Researcher: Which surface of the target does this nanobody cover? The target is the bacterial nucleotide exchange factor GrpE.

Target sequence: MGDSGEGLIDADSRIQERMEELERERKKRHGKTVRDPEKVRAYESLKLARKELEAQLAATTNDRRRTQLNQAIAEVDKRIAEASAALDS

Starting nanobody sequence: EVQLVESGGGLVQPGRSLTLSCAASGFTLSFFRMGWYRQAPGKQRELVAAIIINIGSYADSVKGRFTISRDNAKNSIYLQMNSLRPEDTALYYCARLELGRGGYEPAYWGQGTQVTVSS

The two are predicted to dock like this:
């Protein structure tokens, strides 16, 4: 999956790999339930938010800003776990 | 159904403050990137502020004067507008942002609330 924006591809590739993994898991369980599109959008929104917060964290050396960003990343990880669980129920 | 309802607009004098509110229904607001946009007469809508988790970002024209915040218990976001200027006069919209082809794009809008700053 080559692209000329290679640095951004690496970050996007990790998100894409996770999304592909989730799709494979969904296909294995697809005959059980149909996923709610709104819950999928919520999950995807949180995954993208995490990537953006990590990029902001990498771009700053300000200690207060880094503390705020780490707290936000921890919160988004909690919400990702909640959203992921809701997809499978 | 996803709905966004803005309120809090009005007519105020330059230098005064207003707080806009946006109540969301049909989804959990804290799972999404949210934004405030504004549209002045004869101009295109422009992003004023956005919030992701508790991290806000702002257009240069409002930085230091406007603050975006969120109340998860009320499923709402707010825009605190201080030191208002006549050029802040606009219809203000709340939006849920989603990733589109060219980056984050508004996917849902409210109907807007008018802010008029005039002597």
């Amino acid at each position: 999956m080559g692209d000329s924006g290679e640095g951004l591809i690496d970050a996007d590739s990790r998100i894409q790999e996770r999304m592909e993994e989730l799709e494979r898991e969904r296909k294995k369980r697809h005959g059980k339930t149909v996923r709610d599109p709104e819950k999928v959008r919520a999950y995807e929104s949180l995954k993208l938010a995490r990537k953006e917060l990590e990029a902001q964290l990498a771009a700053t050396t300000n200690d207060r800003r880094r503390t705020q960003l780490n707290q936000a990343i921890a919160e988004v990880d909690k919400r990702i776990a909640e959203a992921s669980a809701a997809l499978d129920s | 159904e996803v709905q966004l309802v803005e309120s809090g607009g009005g007519l105020v004098q330059p230098g005064r403050s207003l707080t806009l509110s946006c109540a969301a229904s049909g989804f959990t607001l804290s799972f999404f990137r949210m934004g405030w946009y504004r549209q002045a007469p004869g101009k295109q809508r422009e992003l004023v502020a956005a919030i992701i988790i508790n991290i806000g970002s702002y257009a240069d024209s409002v930085k230091g004067r406007f603050t975006i915040s969120r109340d998860n218990a009320k499923n709402s976001i707010y825009l605190q507008m201080n030191s208002l200027r006549p050029e802040d006069t606009a219809l203000y919209y709340c939006a849920r942002l989603e990733l589109g082809r060219g980056g984050y794009e508004p996917a849902y809008w409210g109907q807007g609330t008018q802010v008029t700053v005039s002597s």

Modeller: It covers a helical surface where alanines and leucines lie between charged side chains. Numbering sequentially along each chain, binder Phe31 and Phe32 in CDR1 sit around target Ala42 and Ser45, while the CDR2 isoleucines 52, 53 and 55 cover a patch including target Ala49, Leu53, Ala72 and Val76. Binder Arg33 and Arg96 form salt bridges with target Glu52 and Glu38, respectively. All structures and effects on binding here are computed predictions, not measurements.

Researcher: What do the binder replacements Ser30→Gln and Ile53→Tyr do in the first round?

Modeller: The pair ranks far worse than the template, meaning the best design so far. Binder Ser30 grazes target Leu46 and Arg79, and Ile53 rests on target Ala72, Glu75 and Val76. The variant has no reliable pose, so crowding by the larger side chains is only a possibility.

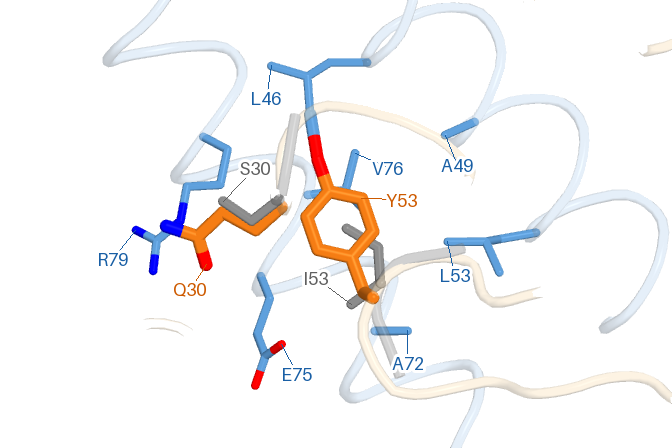
Ile53→Tyr and Ser30→Gln near target Leu46, Ala72, Val76 and Arg79, with old side chains gray, new ones orange and target residues blue. Dashes in these pictures mark polar contacts in a single prediction; the discussion ignores those that don't recur across predictions.

Researcher: What about Ile55→Asp with Tyr104→Val in CDR3?

Modeller: Predicted affinity is far lower, and the binder cannot be placed confidently. In the template, Ile55 lies against target Leu53, Gln68, Leu69 and Ala72, while Tyr104 only skims the surface. Burying a carboxylate among leucines is probably costly, though valine may contribute too.

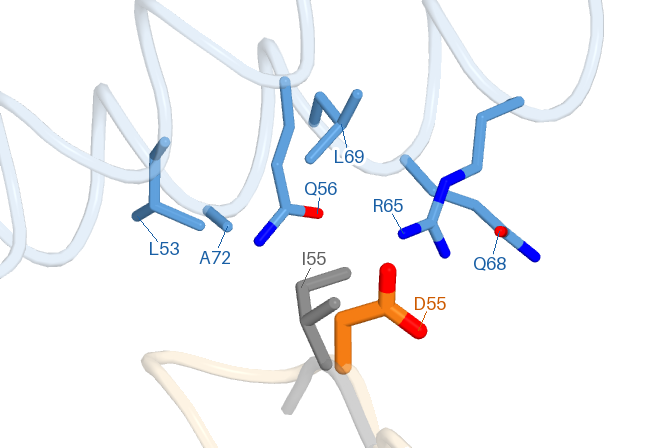
Ile55→Asp, laid onto the earlier pose, near target Leu53, Gln68, Leu69 and Ala72.

Researcher: And Ile53→Leu with Tyr104→Arg?

Modeller: The predicted effect is negative. Leucine keeps isoleucine's partners, target Ala72, Glu75 and Val76, but arginine loses tyrosine's light contact with target Leu48, Ala49 and Glu52. Either the altered branching or a charge beside that leucine could be responsible.

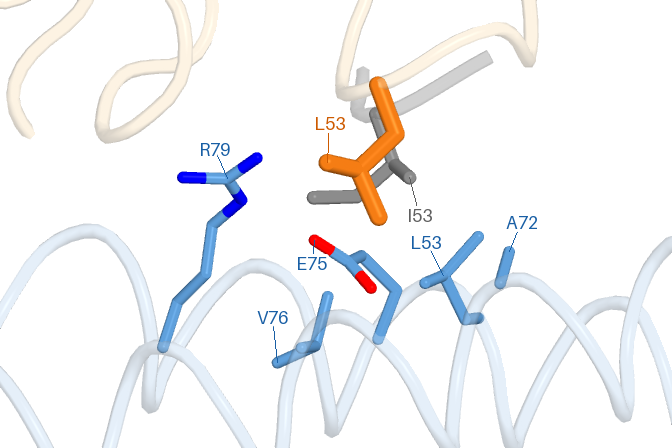
Ile53→Leu with target Ala72, Glu75 and Val76.

Researcher: How do Phe27→Tyr and Phe31→Trp in CDR1 fare?

Modeller: They rank worse. Binder position 27 brushes target Glu38 either way. Trp31 keeps target Ala42 and reaches Ala83, but gives up Leu46, Arg79 and the backbone hydrogen bond to Ser45. The larger ring seems to fit less well, even though binder Tyr104 gains contact with target Leu48.

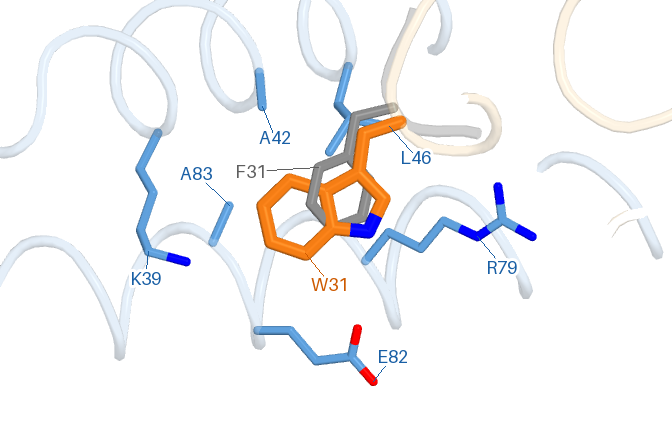
Phe31→Trp among target Ala42, Leu46, Arg79 and Ala83.

Researcher: What comes of Ser30→Gly with Tyr104→Phe?

Modeller: Predicted affinity is higher, and this becomes the template. Gly30, like serine, hardly meets target Leu46 and Arg79. Phe104 now settles against target Leu48, and binder Ile52 adds contact with target Glu52. Removing the hydroxyl plausibly suits the nonpolar leucine, but glycine's backbone freedom may also matter.

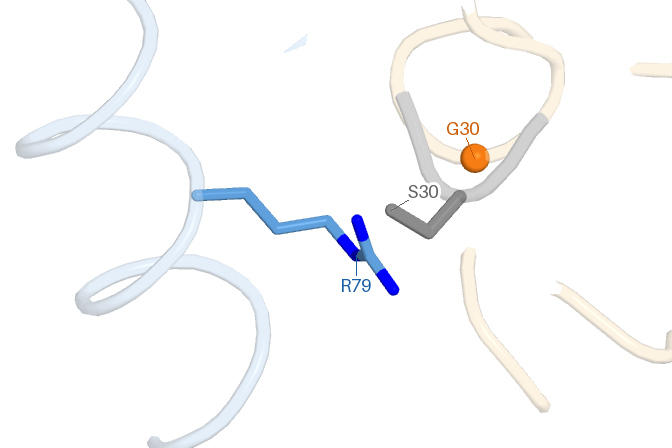
Ser30→Gly beside target Arg79.

Researcher: On that template, what do Phe32→Gln and Asn54→Leu do?

Modeller: They are predicted to destabilize the complex greatly, leaving no trustworthy pose. The template's Phe32 covers target Arg41, Ala42 and Ser45, whereas Asn54 in CDR2 just reaches target Ala72. Losing the ring's broad nonpolar face is the likelier cause.

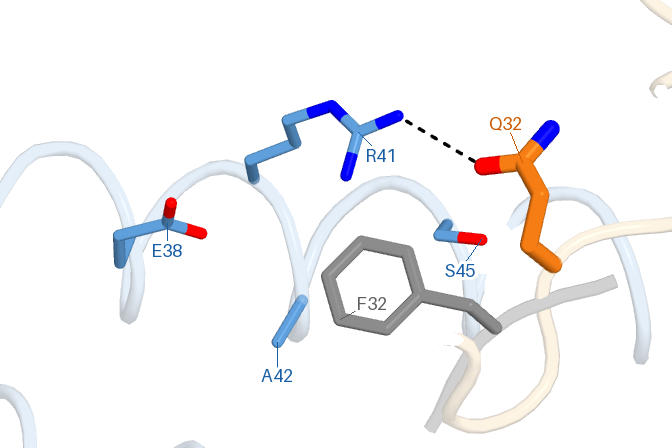
Phe32→Gln with target Arg41, Ala42 and Ser45.

Researcher: And two tyrosines, Phe31→Tyr and Ile55→Tyr?

Modeller: That design ranks far worse. Tyr31 keeps phenylalanine's contacts and adds a hydrogen bond to target Glu82. Tyr55 hydrogen-bonds to target Gln56 and Arg65 but leaves Gln68 and Ala72. Binder Ile52 also loses target Glu52, and binder Glu98 approaches the like-charged target Glu38. The new hydrogen bonds, which compete with water, apparently cannot repay these costs.

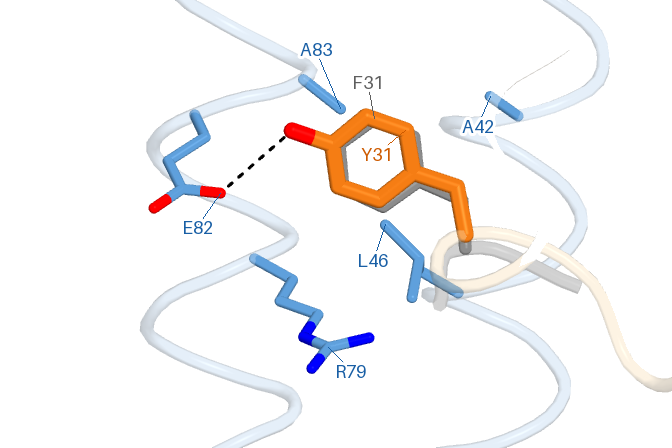
Phe31→Tyr among target Ala42, Leu46, Arg79 and Glu82.

Researcher: What happens with Phe32→Val and Ile55→Val?

Modeller: The predicted effect is strongly negative. Val32 holds none of phenylalanine's contacts, and Val55 loses target Ala72. The binder shifts, pulling its Phe31 off target Ala42, Ser45 and Leu46, although its Asn54 gains a backbone hydrogen bond to target Gln68 and its Phe104 meets Ser45. Valine may be too short to keep these loops seated.

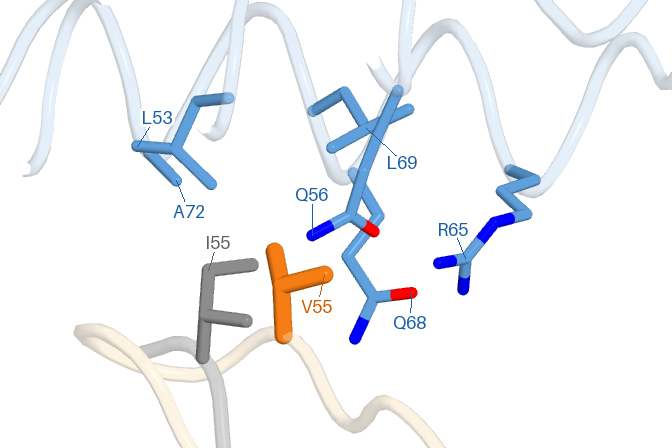
Ile55→Val near target Leu53, Gln68, Leu69 and Ala72.

Researcher: How about Phe31→Ile with Arg96→Lys in CDR3?

Modeller: Predicted affinity is much lower, with no dependable placement. Isoleucine removes the ring lying on target Ala42, Leu46 and Arg79. Lysine keeps the charge but lacks the guanidinium that pairs with target Glu38. Shape could matter at either site.

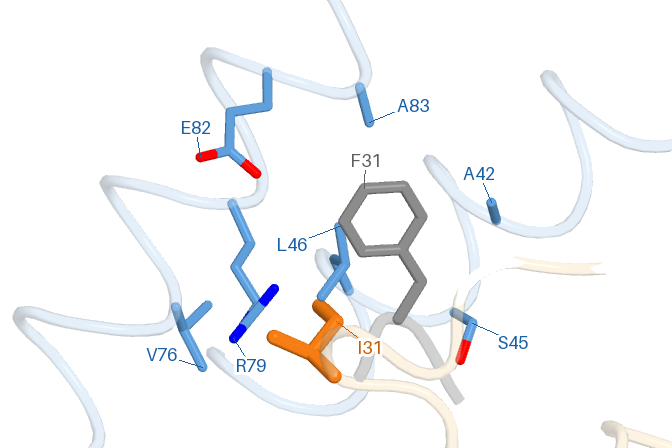
Phe31→Ile, laid onto the earlier pose, among target Ala42, Ser45, Leu46 and Arg79.

Researcher: What does the round with Gly30→Tyr and Ile52→Val show?

Modeller: It ranks far worse. Tyr30 turns a marginal contact into packing and hydrogen bonds with target Arg79 and Glu82, while Val52 keeps target Ala49 and trades Glu52 for Leu53. Binder Glu98 gains a salt bridge to target Arg41. However, binder Phe31 exchanges target Arg79 for Ala83, and binder Ile55 loses target Leu69. Contacts at the edge may come at the expense of central packing.

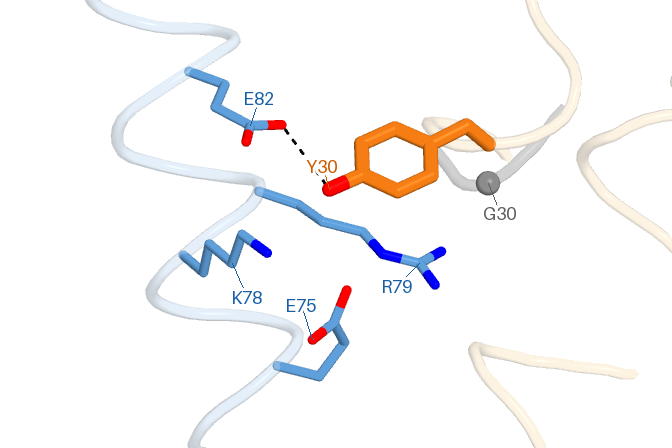
Gly30→Tyr beside target Glu75, Lys78, Arg79 and Glu82.

Researcher: And Phe32→Leu with Arg96→Asp?

Modeller: This is predicted to destabilize the complex severely. Leu32 leaves phenylalanine's site and only grazes target Arg79. Asp96 removes a like-charge approach to target Arg41, but also the salt bridge to Glu38, which it would be expected to repel. The pose moves, and binder Phe31 again loses target Ala42, Ser45 and Leu46.

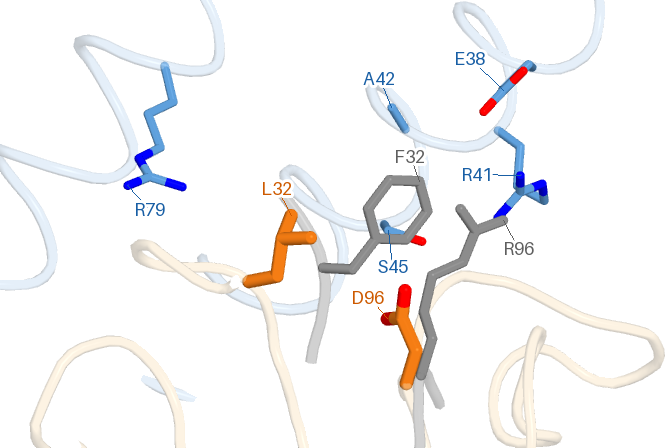
Phe32→Leu and Arg96→Asp with target Glu38, Arg41, Ala42, Ser45 and Arg79.

Researcher: What about Asn54→Ile and Phe104→Leu?

Modeller: Predicted affinity is about the same, so the template stays. Ile54 makes fuller contact than asparagine, lying on target Gln71 and Ala72, and Leu104 retains target Leu48. This suggests that nonpolar character matters more than aromaticity at binder position 104, unless the two effects cancel.

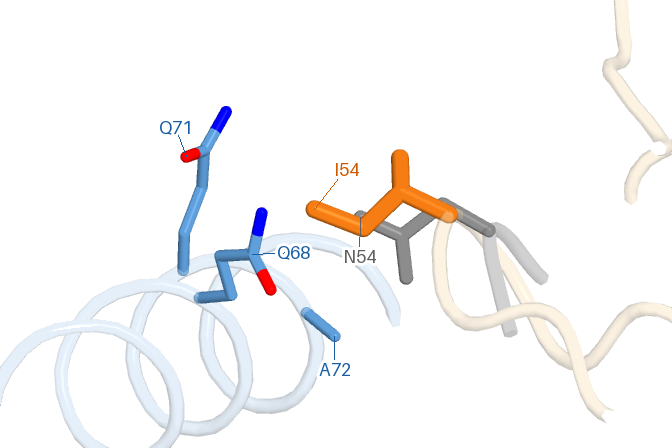
Asn54→Ile near target Gln68, Gln71 and Ala72.

Researcher: How do Phe27→Arg and Phe32→Tyr compare?

Modeller: They rank far worse, and the pose is uncertain. Tyrosine's hydroxyl may not fit where the template's Phe32 meets target Arg41, Ala42 and Ser45. Binder Phe27 scarcely touches target Glu38, but this position often supports CDR1 itself, so arginine could disturb the loop.

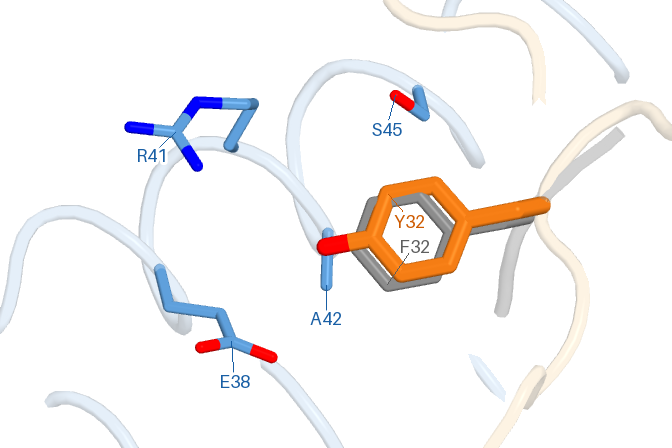
Phe32→Tyr with target Glu38, Arg41, Ala42 and Ser45.

Researcher: Within CDR3, what do Glu98→Asp and Arg101→Tyr do?

Modeller: Their predicted effect is negative. Asp98 brushes target Arg41, as glutamate does, and also Ser45, while neither residue at binder position 101 has a lasting contact. Binder Phe104 gains target Ser45, but binder Phe31 and Phe32 lose their hold on it, and binder Ile52 loses target Glu52. The harm therefore looks indirect.

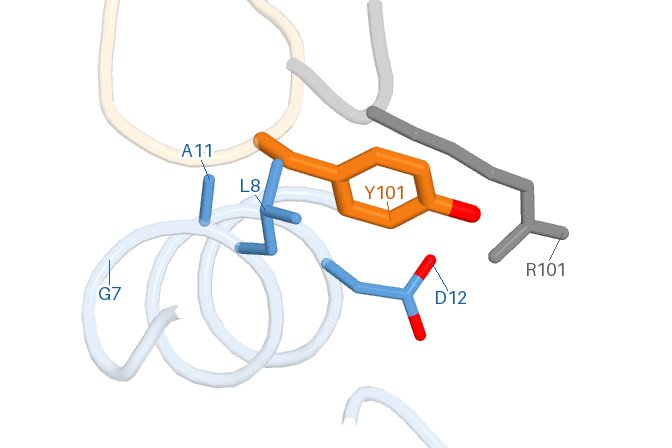
Arg101→Tyr with target Gly7, Leu8, Ala11 and Asp12.

Researcher: And Ile55→Leu with Gly102→Tyr?

Modeller: The ranking is essentially unchanged, and neither is kept. Leu55 holds target Gln68, Leu69 and Ala72 but loses Leu53, while binder Ile53 picks up target Ala49. CDR3 position 102 stays unengaged. An aliphatic side chain of the same size seems acceptable at 55.

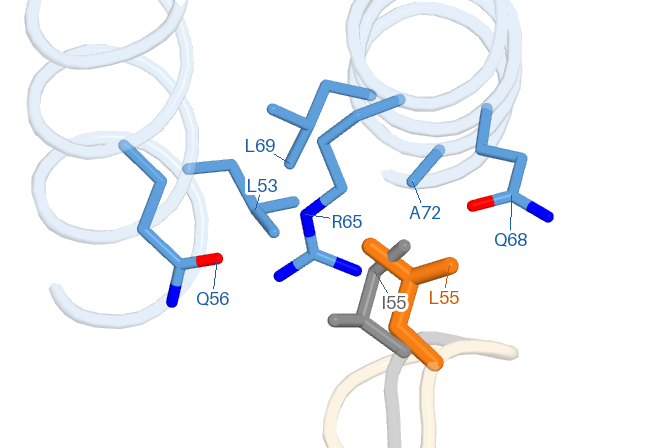
Ile55→Leu near target Leu53, Gln68, Leu69 and Ala72.

Researcher: What follows from Ser57→Asn in CDR2 and Ala107→Gly in CDR3?

Modeller: They are predicted to stabilize the complex, and both enter the template. Ser57 has no steady partner, whereas Asn57 hydrogen-bonds to target Gln56, presumably because its amide reaches farther. Binder position 107 has no stable contact before or after, but binder Phe104 gains target Ala49, so glycine might help by adjusting the loop.

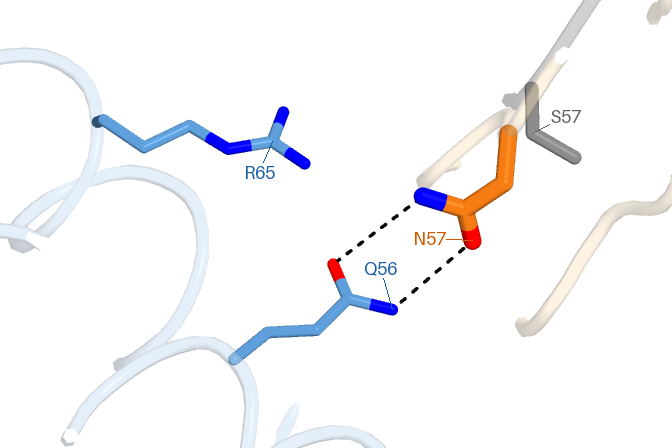
Ser57→Asn beside target Gln56 and Arg65.

Researcher: How about Leu97→Asn and Leu99→Pro in CDR3?

Modeller: The pair ranks better and is carried forward. Asn97 gives up a faint contact with target Ser45, and Pro99 lies on target Glu44 and Ser45 instead of Leu48. Binder Glu98 forms a salt bridge with target Arg41, while target Glu52 regains its bridge to binder Arg33 and meets binder Phe104. Proline may restrain the loop in a useful shape, though its share cannot be separated from asparagine's.

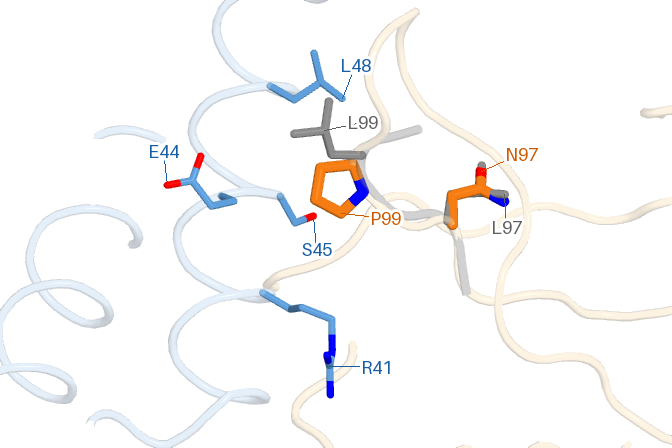
Leu99→Pro and Leu97→Asn with target Arg41, Glu44, Ser45 and Leu48.

Researcher: And Glu98→Asp, now with Arg101→Pro?

Modeller: The predicted effect is roughly neutral, so the template stands. The shorter Asp98 reduces the salt bridge with target Arg41 to a glancing contact, and binder position 101 still has no regular partner. That bridge may contribute little, or proline may offset its loss.

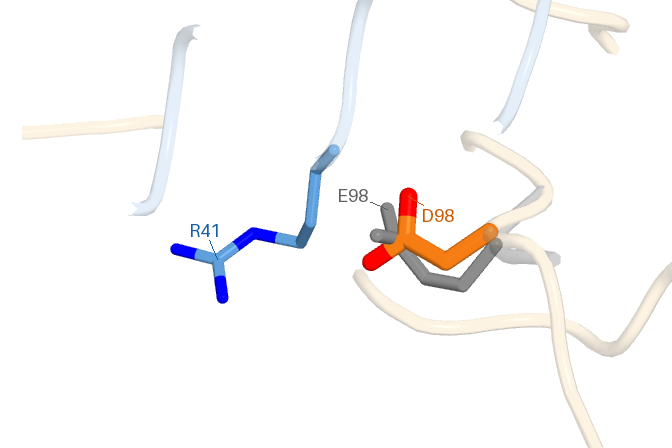
Glu98→Asp beside target Arg41.

Researcher: Which design is best overall?

Modeller: The one carrying Ser30→Gly, Ser57→Asn, Leu97→Asn, Leu99→Pro, Tyr104→Phe and Ala107→Gly. It ranks far better than the start, with a confidently predicted interface.

Final sequence: EVQLVESGGGLVQPGRSLTLSCAASGFTLGFFRMGWYRQAPGKQRELVAAIIINIGNYADSVKGRFTISRDNAKNSIYLQMNSLRPEDTALYYCARNEPGRGGFEPGYWGQGTQVTVSS

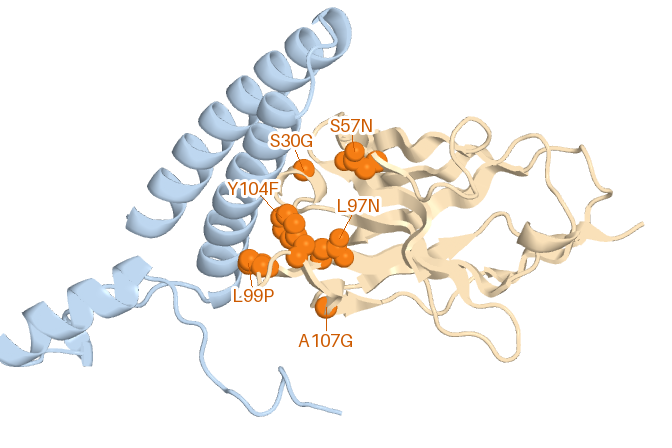
The whole final complex, with the target pale blue, the binder pale orange and side chains that differ from the start as orange spheres.

Researcher: So what does this target want from a binder?

Modeller: The predictions favor keeping the original nonpolar core: phenylalanines at binder positions 31 and 32 around target Ala42 and Ser45, and isoleucines at 52, 53 and 55 over target Ala49, Leu53, Leu69, Ala72 and Val76, with leucine apparently tolerated at 55. Binder Arg33 and Arg96 flank this core, pairing with target Glu52 and Glu38.

Around it, they favor a nonpolar residue at binder position 104 against target Leu48, an amide at 57 reaching target Gln56, proline at 99 against target Glu44 and Ser45, and glycine at 30. Because replacements come in pairs, each individual preference is an inference.

They argue against replacing either core phenylalanine, putting tyrosine at 53 or 55, or burying a charge at 55, and against gaining hydrogen bonds at the cost of existing packing.